Mutating an antibody Fv against a PEBP-like protein from Penicillium

The surface this antibody covers on the PEBP-like protein from Penicillium takes in a hydrophobic helix at the N-terminus, a short helix and loop rich in charged residues, and an exposed methionine on another loop. The binder is an Fv, a paired heavy and light variable domain. Every structure and binding outcome here is a computed prediction, with no measured affinity behind it.

Target sequence: MGILDYIQYGLGRALYPVRGHDSRQIIHHPAFKDVSAPNMLIEAPECGPSGSMMLPKHSGRGEDLLPELRWMPPESNEPVKEYVLICEDIDIPLPLVIHHGLFWAIPPSVTSAVPANVAAKPDVANQRRTDAGWRFIPNPMGTSYGGPAPPFGHGPHRYVFTIIALNDTLQFSEPEKASKDDIKNAMVGKVIGWGQWIGVFERIWGA

Starting design: VH: EVQLVQSGAEVKKPGASVKVSCKASGFNISYFKMHWVRQRPGQGLEWIGWIQNFEGEQMFDPKFQGKARITVDASISTAYLELSRLRSDDTAVYYCSRNTLSYWGQGTLVTVSS VL: AVVMTQTPLSLPVTLGQPASISCKSSQSLLSSDGYNELNWFQQRPGQSPKRLIYLGSDRVSGVPDRFSGSGSGTDFTLKISRVEAEDLGVYYCWQDFQEPYTFGQGTKLEIK

The predicted pose of the binder on its target:
Amino acid sequence: MGILDYIQYGLGRALYPVRGHDSRQIIHHPAFKDVSAPNMLIEAPECGPSGSMMLPKHSGRGEDLLPELRWMPPESNEPVKEYVLICEDIDIPLPLVIHHGLFWAIPPSVTSAVPANVAAKPDVANQRRTDAGWRFIPNPMGTSYGGPAPPFGHGPHRYVFTIIALNDTLQFSEPEKASKDDIKNAMVGKVIGWGQWIGVFERIWGA
Amino acid sequence: EVQLVQSGAEVKKPGASVKVSCKASGFNISYFKMHWVRQRPGQGLEWIGWIQNFEGEQMFDPKFQGKARITVDASISTAYLELSRLRSDDTAVYYCSRNTLSYWGQGTLVTVSS
Amino acid sequence: AVVMTQTPLSLPVTLGQPASISCKSSQSLLSSDGYNELNWFQQRPGQSPKRLIYLGSDRVSGVPDRFSGSGSGTDFTLKISRVEAEDLGVYYCWQDFQEPYTFGQGTKLEIK
């Protein structure tokens, strides 16, 4: 830990009250008006129940690996045609929510995600595709997925993994240019289910 | 996928300068620590320093202070190591790397000879 | 600066046998959140270094489980349970606890 970590710690402590942006999550978009409560189970077996601490390998301390996720289709009479998976940090020290990963065009036969699914070699990354053929929206760091890296002293951050089931596919004329807002707007009328698993991570100073 | 591709080998005379490039793909170079590491012939690894362009921060091993300069051109996703007043004992392979040295460039041989 | 001392500097081995490399730091590498800021790297002949272990004992994904890291504070060990031909090369410990970040001298693993 260097001298510059002291500066980050002081800012984190001062900005501790800037957190708890639950109302800014994707699930509060109008696309979810007809599914007001979660109806899908999603788990992260490496970490434990929702609210568990994420492991160092999942964070910037280690490898930024996506935790293994497993989900079940929603209890619905409508068939799933596509899944969307998003990881949001809802506790950042700014009045906004950022995504650490946002994946779409996930086939309905897929009910799990591992780090290999979200990897993107250069030959597919320019088309906003992962090696598994999923589409992604880059996070602010320019990667397909980034692990927790909360500021020292800002306290624990909640990383909300939301799985969303759609009854129709998302269609764009230029899919490689789709934005997070484009995804949200295109889901209107298509969401038939969702579920969440929450991982926690904190960078402690002087424990 | 993260890739770091470095510029080609250089041959320089004592007293010259050299600028080695490291082009990053698969991430936004400004938000990561970009390190430089030296390996002289037949010897071990030596850490030179890092830069993180977004925060405007950099650090060097004291033995390279004033000798090495590290910069980033974010518009072309490229980090640079500049070495000045080269001596024969600056002959080495120079590597770029990211964060906790989790990814490495292929290395750039700089040869300094009269 | 934190001094990193590796022993041995040269380690002749027989394929299929275990190997053990020691790394000692001149000060504790244990951070306030309970993790050791100690890494192990492998450099095969003619190649760039590759990280094997981070935080003292966590194996990088894809690294064979015959590699393990242990230790805490100032004393760290890299073990290879059964040496294979592709394991030949030089191994380095590296601390990222305090700038300047420093490597050990390297341990050359070679066949007897």
């Amino acid at each position: 830990m260097g001298i510059l970590d002291y500066i980050q710690y002081g800012l984190g402590r001062a900005l501790y009250p800037v957190r708890g942006h639950d109302s800014r999550q994707i699930i509060h978009h109008p696309a979810f008006k007809d599914v007001s409560a979660p109806n899908m189970l999603i788990e992260a077996p490496e970490c434990g129940p929702s609210g568990s601490m994420m492991l160092p390998k999942h964070s910037g301390r280690g490898e930024d690996l996506l935790p293994e996720l497993r989900w079940m289709p929603p209890e619905s009479n409508e068939p799933v045609k596509e899944y969307v998976l998003i990881c949001e940090d809802i506790d950042i020290p700014l009045p906004l929510v950022i995504h650490h990963g946002l994946f779409w065009a996930i086939p309905p036969s897929v009910t799990s995600a591992v780090p290999a699914n979200v990897a993107a070699k250069p030959d597919v990354a320019n088309q906003r595709r992962t090696d598994a053929g999923w589409r992604f929206i880059p996070n602010p760091m320019g990667t397909s997925y980034g692990g927790p890296a909360p500021p020292f002293g800002h306290g624990p951050h909640r990383y909300v993994f939301t799985i969303i089931a759609l009854n129709d596919t998302l269609q764009f004329s230029e899919p490689e240019k789709a934005s997070k807002d484009d995804i949200k707007n295109a889901m209107v009328g298509k969401v038939i289910g969702w579920g969440q698993w929450i991982g926690v991570f904190e960078r402690i100073w002087g424990a | 996928e993260v890739q770091l591709v470095q510029s080609g080998a250089e041959v320089k005379k004592p007293g010259a300068s050299v600028k080695v490039s490291c082009k990053a793909s698969g991430f936004n170079i400004s938000y990561f620590k970009m390190h430089w590491v030296r390996q002289r012939p037949g010897q071990g690894l030596e850490w030179i320093g890092w830069i993180q362009n977004f925060e405007g921060e950099q650090m060097f091993d004291p033995k390279f202070q004033g000798k090495a300069r590290i910069t980033v051109d974010a518009s072309i996703s490229t980090a640079y190591l500049e070495l000045s007043r080269l001596r024969s004992d600056d002959t080495a392979v120079y590597y770029c790397s990211r964060n906790t040295l989790s990814y490495w460039g292929q290395g750039t041989l700089v040869t300094v000879s009269s | 600066a934190v001094v990193m001392t590796q022993t041995p500097l040269s380690l002749p081995v027989t394929l299929g046998q275990p190997a053990s490399i020691s790394c000692k730091s001149s000060q504790s590498l244990l951070s306030s959140d309970g993790y050791n800021e100690l890494n192990w790297f492998q450099q095969r002949p003619g190649q760039s270094p590759k990280r094997l272990i981070y935080l003292g004992s966590d194996r990088v994904s894809g690294v064979p489980d015959r590699f393990s890291g242990s230790g805490s504070g100032t004393d760290f060990t890299l073990k290879i349970s059964r040496v294979e031909a592709e394991d030949l090369g030089v191994y380095y410990c590296w601390q990222d606890f305090q700038e300047p970040y420093t490597f050990g001298q390297g341990t050359k693993l070679e066949i007897k």

Binder residues carry H: for the heavy chain or L: for the light chain, and target residues have no prefix. Numbering runs sequentially along each chain and follows no antibody scheme.

In the starting model, H:Asn28, H:Tyr31 and H:Phe32 of CDR-H1 gather around Met141, while H:Glu57 of CDR-H2 rests against Leu4. The framework residue H:Glu1 touches Lys121 and shares a backbone hydrogen bond with Ala120. In CDR-L1, L:Asp33 and L:Glu37 form salt bridges with Arg61, and both L:Tyr35 and nearby L:Leu55 of CDR-L2 lie against Pro56 and Arg61. L:Tyr54 covers Lys57, Gly62 and Glu63. It hydrogen-bonds to Glu63, as does L:Ser61, and L:Arg51 bonds to the Gly62 backbone. Each round mutates the running best, initially this design, and is compared with it.

Round 1 makes H:Tyr31Ser, which is predicted to impair binding. The tyrosine lies against Met141, whereas the serine leaves that residue and only grazes Arg203. An aromatic face suits the flexible, sulfur-containing side chain of methionine, and serine probably offers too little surface to replace it. The starting design remains the running best.

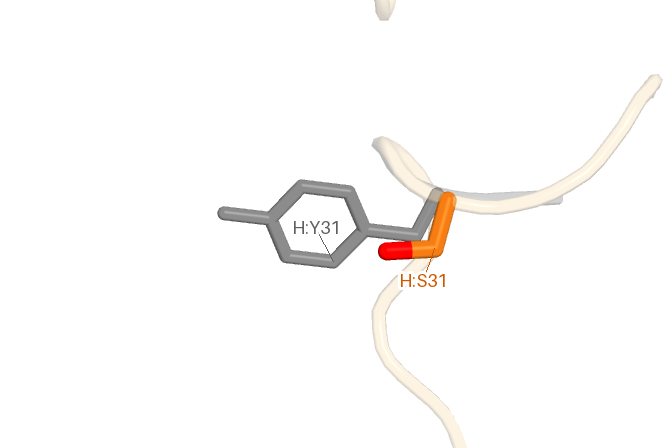
H:Tyr31Ser with the old binder laid onto the new pose and no target residue near enough to draw; close-ups show old side chains in gray, new ones in orange and target residues in blue. In every panel, a dashed line is a polar contact in that particular model; the text goes by what most predictions agree on, which may be fewer bonds.

Round 2 combines H:Glu55Tyr/L:Ser32Gly, and the modelled interaction gets stronger. H:Glu55 in CDR-H2 has no lasting contact with the target, but the tyrosine settles onto Leu4 and Ile7 of the N-terminal helix. Its neighbours join in, H:Lys33 against Leu4 and H:Trp50 against Ile3 and Leu4. In CDR-L1, the serine skims the target's tail from Ile204 to Ala207, and the glycine skims only Ile204 and Gly206. A ring plausibly suits the hydrophobic helix better than a carboxylate does, though this round cannot divide the credit. Both mutations are carried forward.

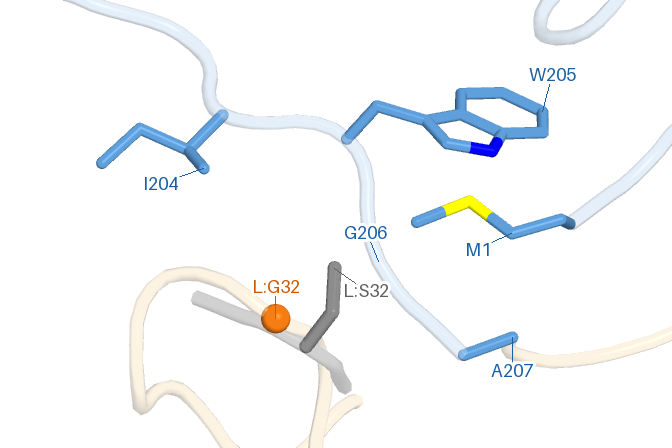
L:Ser32Gly beside Met1 and the target's tail from Ile204 to Ala207.

With L:Gly32Ser/L:Tyr35Glu, round 3 scores far below the running best. The restored serine gains a hydrogen bond to the Trp205 backbone. The glutamate still touches Arg61 but gives up the tyrosine's contact with Pro56. Across the interface, H:Lys33 leaves Leu4, H:Trp50 leaves Ile3 and H:Tyr55 leaves Ile7. Another acid beside Arg61 may be a poor exchange for a ring that covers both proline and arginine, but either mutation could contribute.

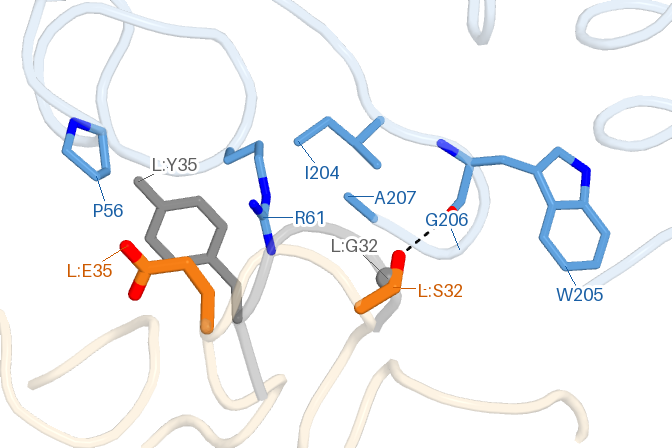
L:Gly32Ser/L:Tyr35Glu with Pro56, Arg61 and the stretch from Ile204 to Ala207.

Round 4, L:Ser31Thr, is predicted to improve binding. Neither side chain does much directly: serine brushes Met1 and Arg61, and threonine brushes Arg61 and Gly206. The clearer change is at L:Asp33, which gains a hydrogen bond to the Ile204 backbone. Threonine is branched at its beta carbon and may steady CDR-L1 in a shape that allows this bond. The variant becomes the running best.

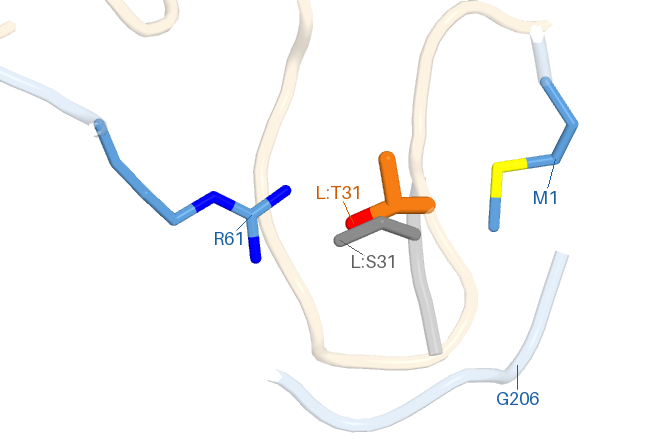
L:Ser31Thr near Met1, Arg61 and Gly206.

In round 5, H:Tyr31Glu/L:Glu37Ala makes the modelled interaction much weaker. The variant cannot be placed reliably on the target, so its contacts are unknown. The pair replaces a ring on Met141 with a charge and removes a carboxylate that forms a salt bridge with Arg61. Both changes are chemically unpromising, and their effects cannot be separated.

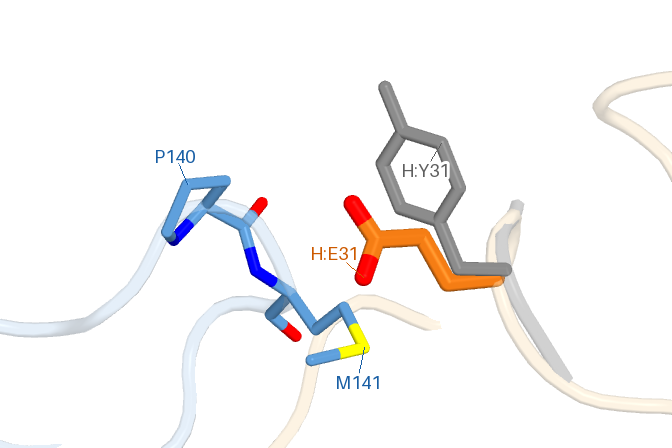
H:Tyr31Glu near Pro140 and Met141, with the variant laid onto the earlier design's pose.

Round 6 tests H:Tyr55Phe/L:Phe97Pro and falls far below the running best. In the running best, H:Tyr55 covers Leu4 and Ile7 and also hydrogen-bonds to Gln8. Phenylalanine, lacking the hydroxyl, keeps only Leu4. In CDR-L3, L:Phe97 shares a backbone hydrogen bond with Met1, which the proline merely grazes. Although L:Leu55 picks up contact with Pro56, H:Lys33 and H:Gln52 lose Leu4 and H:Trp50 loses Ile3. The missing hydroxyl and proline's constrained backbone could each loosen the hold on the N-terminus.

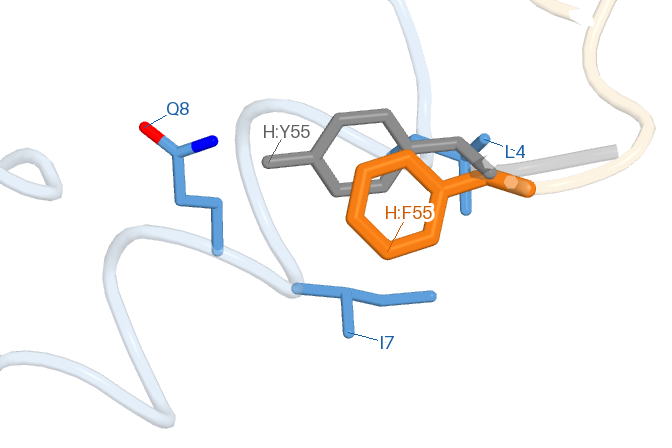
H:Tyr55Phe with Leu4, Ile7 and Gln8.

L:Asp96Asn, in round 7, is predicted to impair binding severely. Neither residue at this CDR-L3 position keeps a contact with the target, yet H:Gln3 loses Pro122, H:Lys33 loses Leu4 and H:Trp50 loses Ile3. Direct contacts do not explain the result. The aspartate's charge may help organize the binder's own loops.

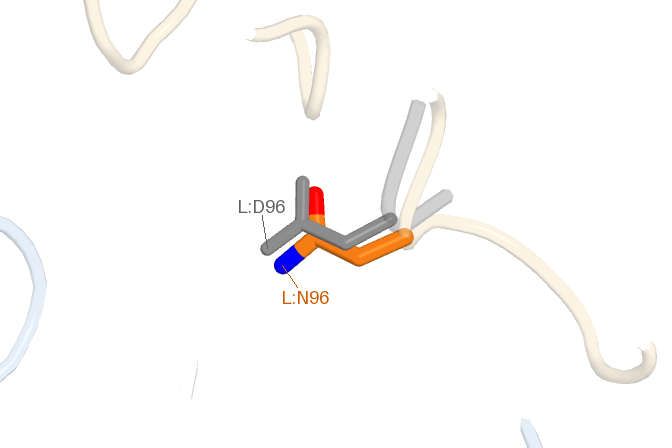
L:Asp96Asn, with no target residue close enough to draw.

Round 8 introduces L:Tyr54Ser, and the modelled interaction weakens sharply. This framework tyrosine spreads across Lys57, Gly62 and Glu63 and hydrogen-bonds to Glu63. With serine, no dependable pose emerges. Serine retains a hydroxyl, but it is presumably too short to reach the glutamate or cover the loop.

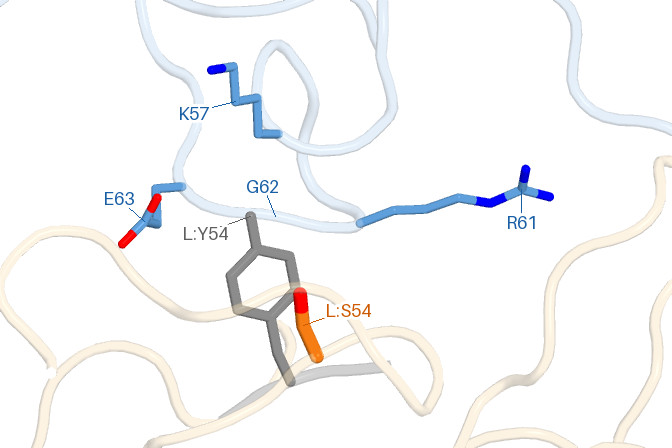
L:Tyr54Ser with Lys57, Arg61, Gly62 and Glu63.

Round 9 takes the same position with L:Tyr54Gly, which also scores far below the running best. The pose is again uncertain. Glycine removes both the ring over the loop and the hydroxyl at Glu63. Together with the serine result, this suggests that the site needs tyrosine's size and reach, especially over Gly62, where the lack of a side chain lets a flat ring approach closely.

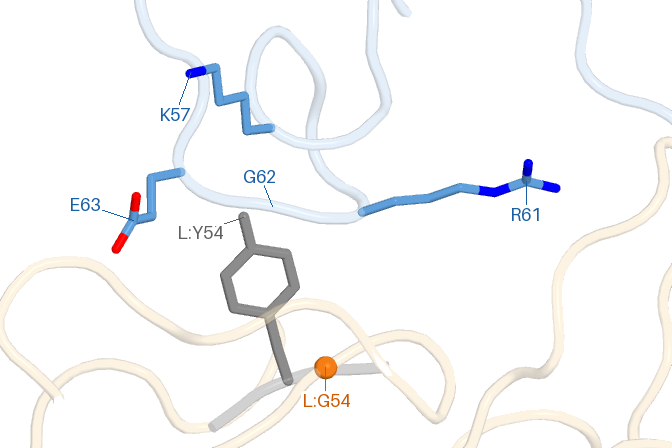
L:Tyr54Gly with Lys57, Arg61, Gly62 and Glu63.

In round 10, H:Tyr55Glu is predicted to impair binding greatly. The glutamate holds none of the tyrosine's contacts with Leu4, Ile7 and Gln8. H:Lys33 and H:Gln52 also part from Leu4, and H:Trp50 from Ile3. This reverses one mutation from round 2 on its own, so it shows that the tyrosine matters to the modelled interface. It probably anchors the surrounding cluster on the helix.

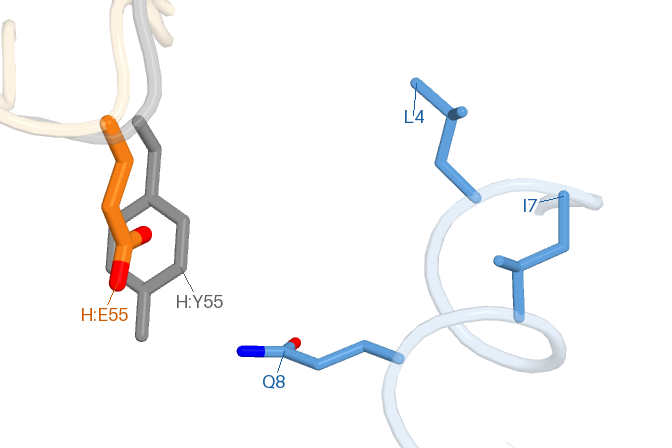
H:Tyr55Glu with Leu4, Ile7 and Gln8.

Round 11 pairs L:Asp33Trp/L:Tyr35Met and gives a far weaker modelled interaction. The aspartate forms a salt bridge with Arg61, touches Ile204 and bonds to its backbone, while the tyrosine covers Pro56 and Arg61. The variant has no trustworthy placement. Tryptophan is bulky and cannot form the salt bridge, and methionine lacks a flat ring, so either could be responsible.

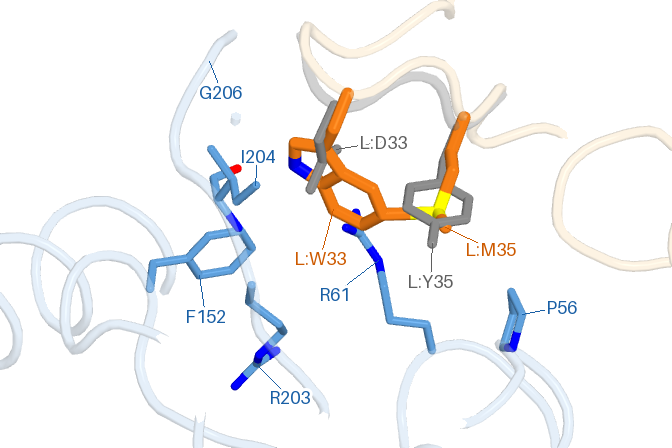
L:Asp33Trp/L:Tyr35Met near Pro56, Arg61, Phe152 and Ile204, with the variant laid onto the earlier design's pose.

For round 12, L:Glu37Asp/L:Tyr54Pro lands far below the running best. Here too the pose is unresolved. Aspartate keeps the charge that pairs with Arg61 but has a shorter reach, and proline removes the ring and hydroxyl from the Lys57 to Glu63 stretch. Since losing L:Tyr54 alone is already very costly in the predictions, this says little about whether aspartate is tolerated.

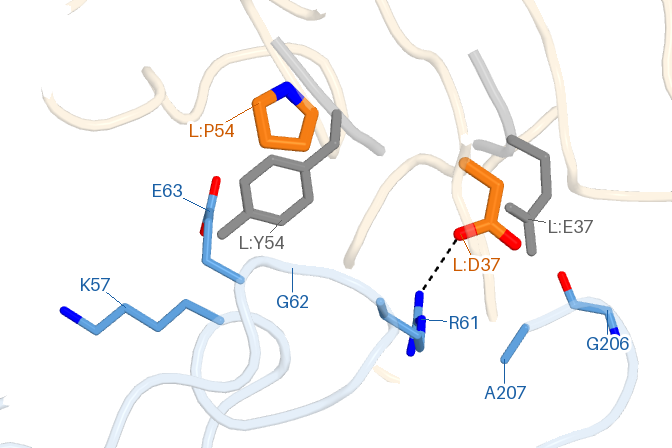
L:Glu37Asp/L:Tyr54Pro with Lys57, Arg61, Gly62 and Glu63.

Round 13, H:Tyr31Ser/H:Tyr55Glu, is predicted to impair binding heavily. This time the serine stays in contact with Met141, though with less surface to offer than tyrosine. The glutamate again fails to engage the helix, and H:Lys33, H:Trp50 and H:Gln52 lose the same contacts as in round 10. H:Tyr55Glu could account for the drop by itself, so the serine's share is unclear.

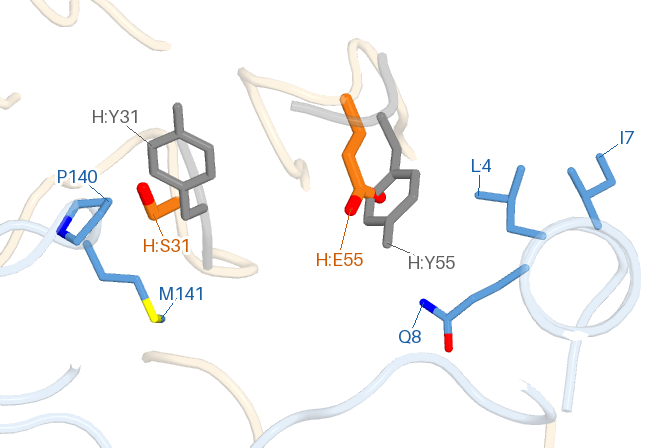
H:Tyr31Ser/H:Tyr55Glu with Pro140, Met141, Leu4, Ile7 and Gln8.

Round 14 brings H:Glu57Gln/L:Gly32Phe, and the modelled interaction becomes much weaker. H:Glu57 touches Leu4 and Ile7, but glutamine keeps only Leu4, and H:Tyr55 loses Ile7 as well. The phenylalanine presses against Trp205 and Gly206 in place of the glycine's backbone hydrogen bond to Gly206, while L:Thr31 gains contact with Met1. The added bulk may shift the Fv away from its seat on the helix, although the loss of charge at H:Glu57 is an equally open explanation.

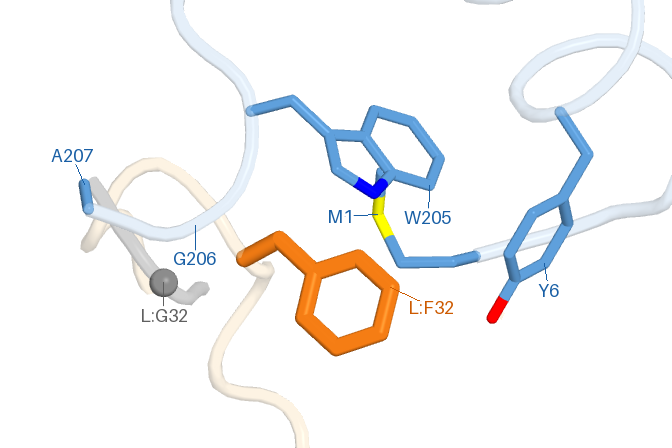
L:Gly32Phe with Met1, Tyr6, Trp205, Gly206 and Ala207.

H:Phe27Ile, in round 15, scores below the running best. The phenylalanine only brushes Met141, Gly142 and Thr143, whereas isoleucine makes firmer contact with Thr143. That gain does not explain the decline. An aromatic residue here often supports the fold of CDR-H1, so replacing it may disturb the loop that surrounds Met141.

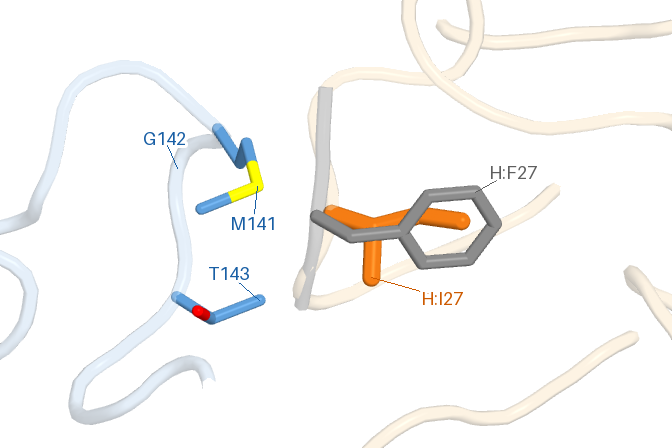
H:Phe27Ile beside Met141, Gly142 and Thr143.

Round 16 makes L:Arg59Ala and leaves predicted binding about the same. Both side chains at this CDR-L2 position have only marginal contact with Glu63. Despite its opposite charge, the arginine forms no salt bridge there, which probably explains why it is dispensable. The running best keeps the arginine.

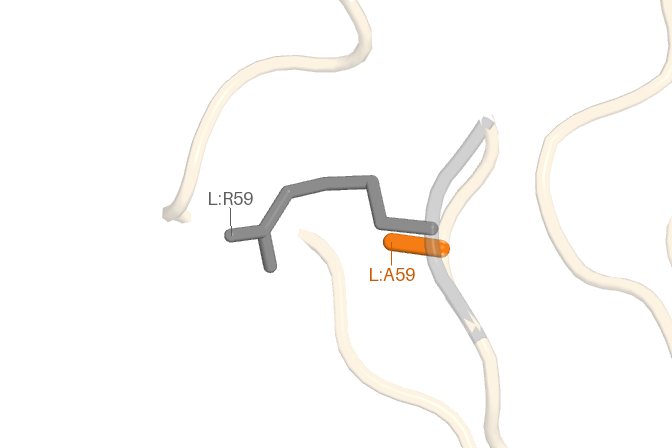
L:Arg59Ala, with no target residue close enough to draw.

In round 17, H:Lys33Val is predicted to improve binding. The CDR-H1 lysine rests against Leu4, and the valine scarcely reaches it, so added contact is not the explanation. A compact nonpolar residue may avoid the cost of holding a charged, flexible side chain beside the hydrophobic helix. The mutation is carried forward.

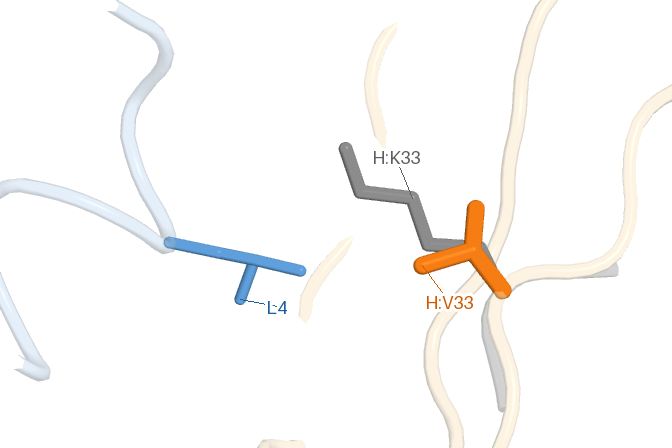
H:Lys33Val beside Leu4.

The best design overall is the one from round 17, carrying H:Lys33Val/H:Glu55Tyr/L:Ser31Thr/L:Ser32Gly. It scores far above the starting design, and its interface is modelled with confidence.

Final design: VH: EVQLVQSGAEVKKPGASVKVSCKASGFNISYFVMHWVRQRPGQGLEWIGWIQNFYGEQMFDPKFQGKARITVDASISTAYLELSRLRSDDTAVYYCSRNTLSYWGQGTLVTVSS VL: AVVMTQTPLSLPVTLGQPASISCKSSQSLLTGDGYNELNWFQQRPGQSPKRLIYLGSDRVSGVPDRFSGSGSGTDFTLKISRVEAEDLGVYYCWQDFQEPYTFGQGTKLEIK

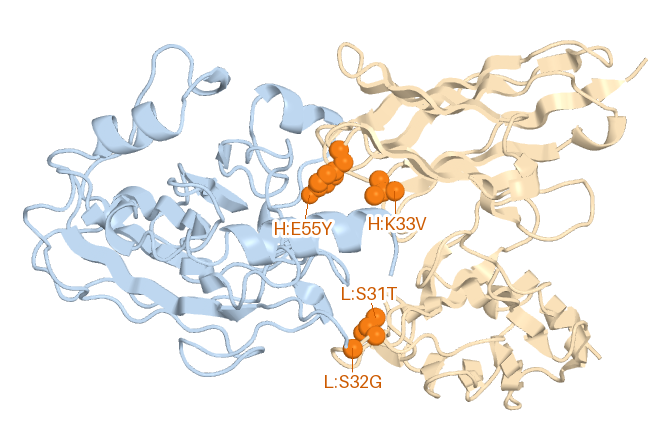
The final complex, with the target in pale blue, the binder in pale orange and side chains that differ from the start as orange spheres.

The predictions favor a binder that covers the N-terminal helix while holding the loop from Arg61 to Glu63. On the helix, they favor tyrosine at H:55 over Leu4 and Ile7, with H:Trp50 and H:Met59 on Ile3, H:Gln52 and H:Glu57 on Leu4, and valine in place of lysine at H:33. On the loop, they favor the large ring and hydroxyl of L:Tyr54. Arg61 is met by the acids L:Asp33 and L:Glu37 and the ring of L:Tyr35, which look worth keeping, although each is changed only alongside another mutation. Met141 is best served by the aromatic side of CDR-H1, including H:Tyr31. Near the target's tail, threonine is favored at L:31, and glycine at L:32 is a reasonable choice whose own benefit is unproven.

The changes to avoid, on these predictions, are glutamate at H:55, small residues at L:54 or H:31, and loss of H:Phe27 or L:Asp96, which matter despite having little or no contact with the target. Bulky additions to CDR-L1 and proline at L:97 also call for caution, though both appear only in pairs. Of the positions tried alone, only L:59 is indifferent to its mutation.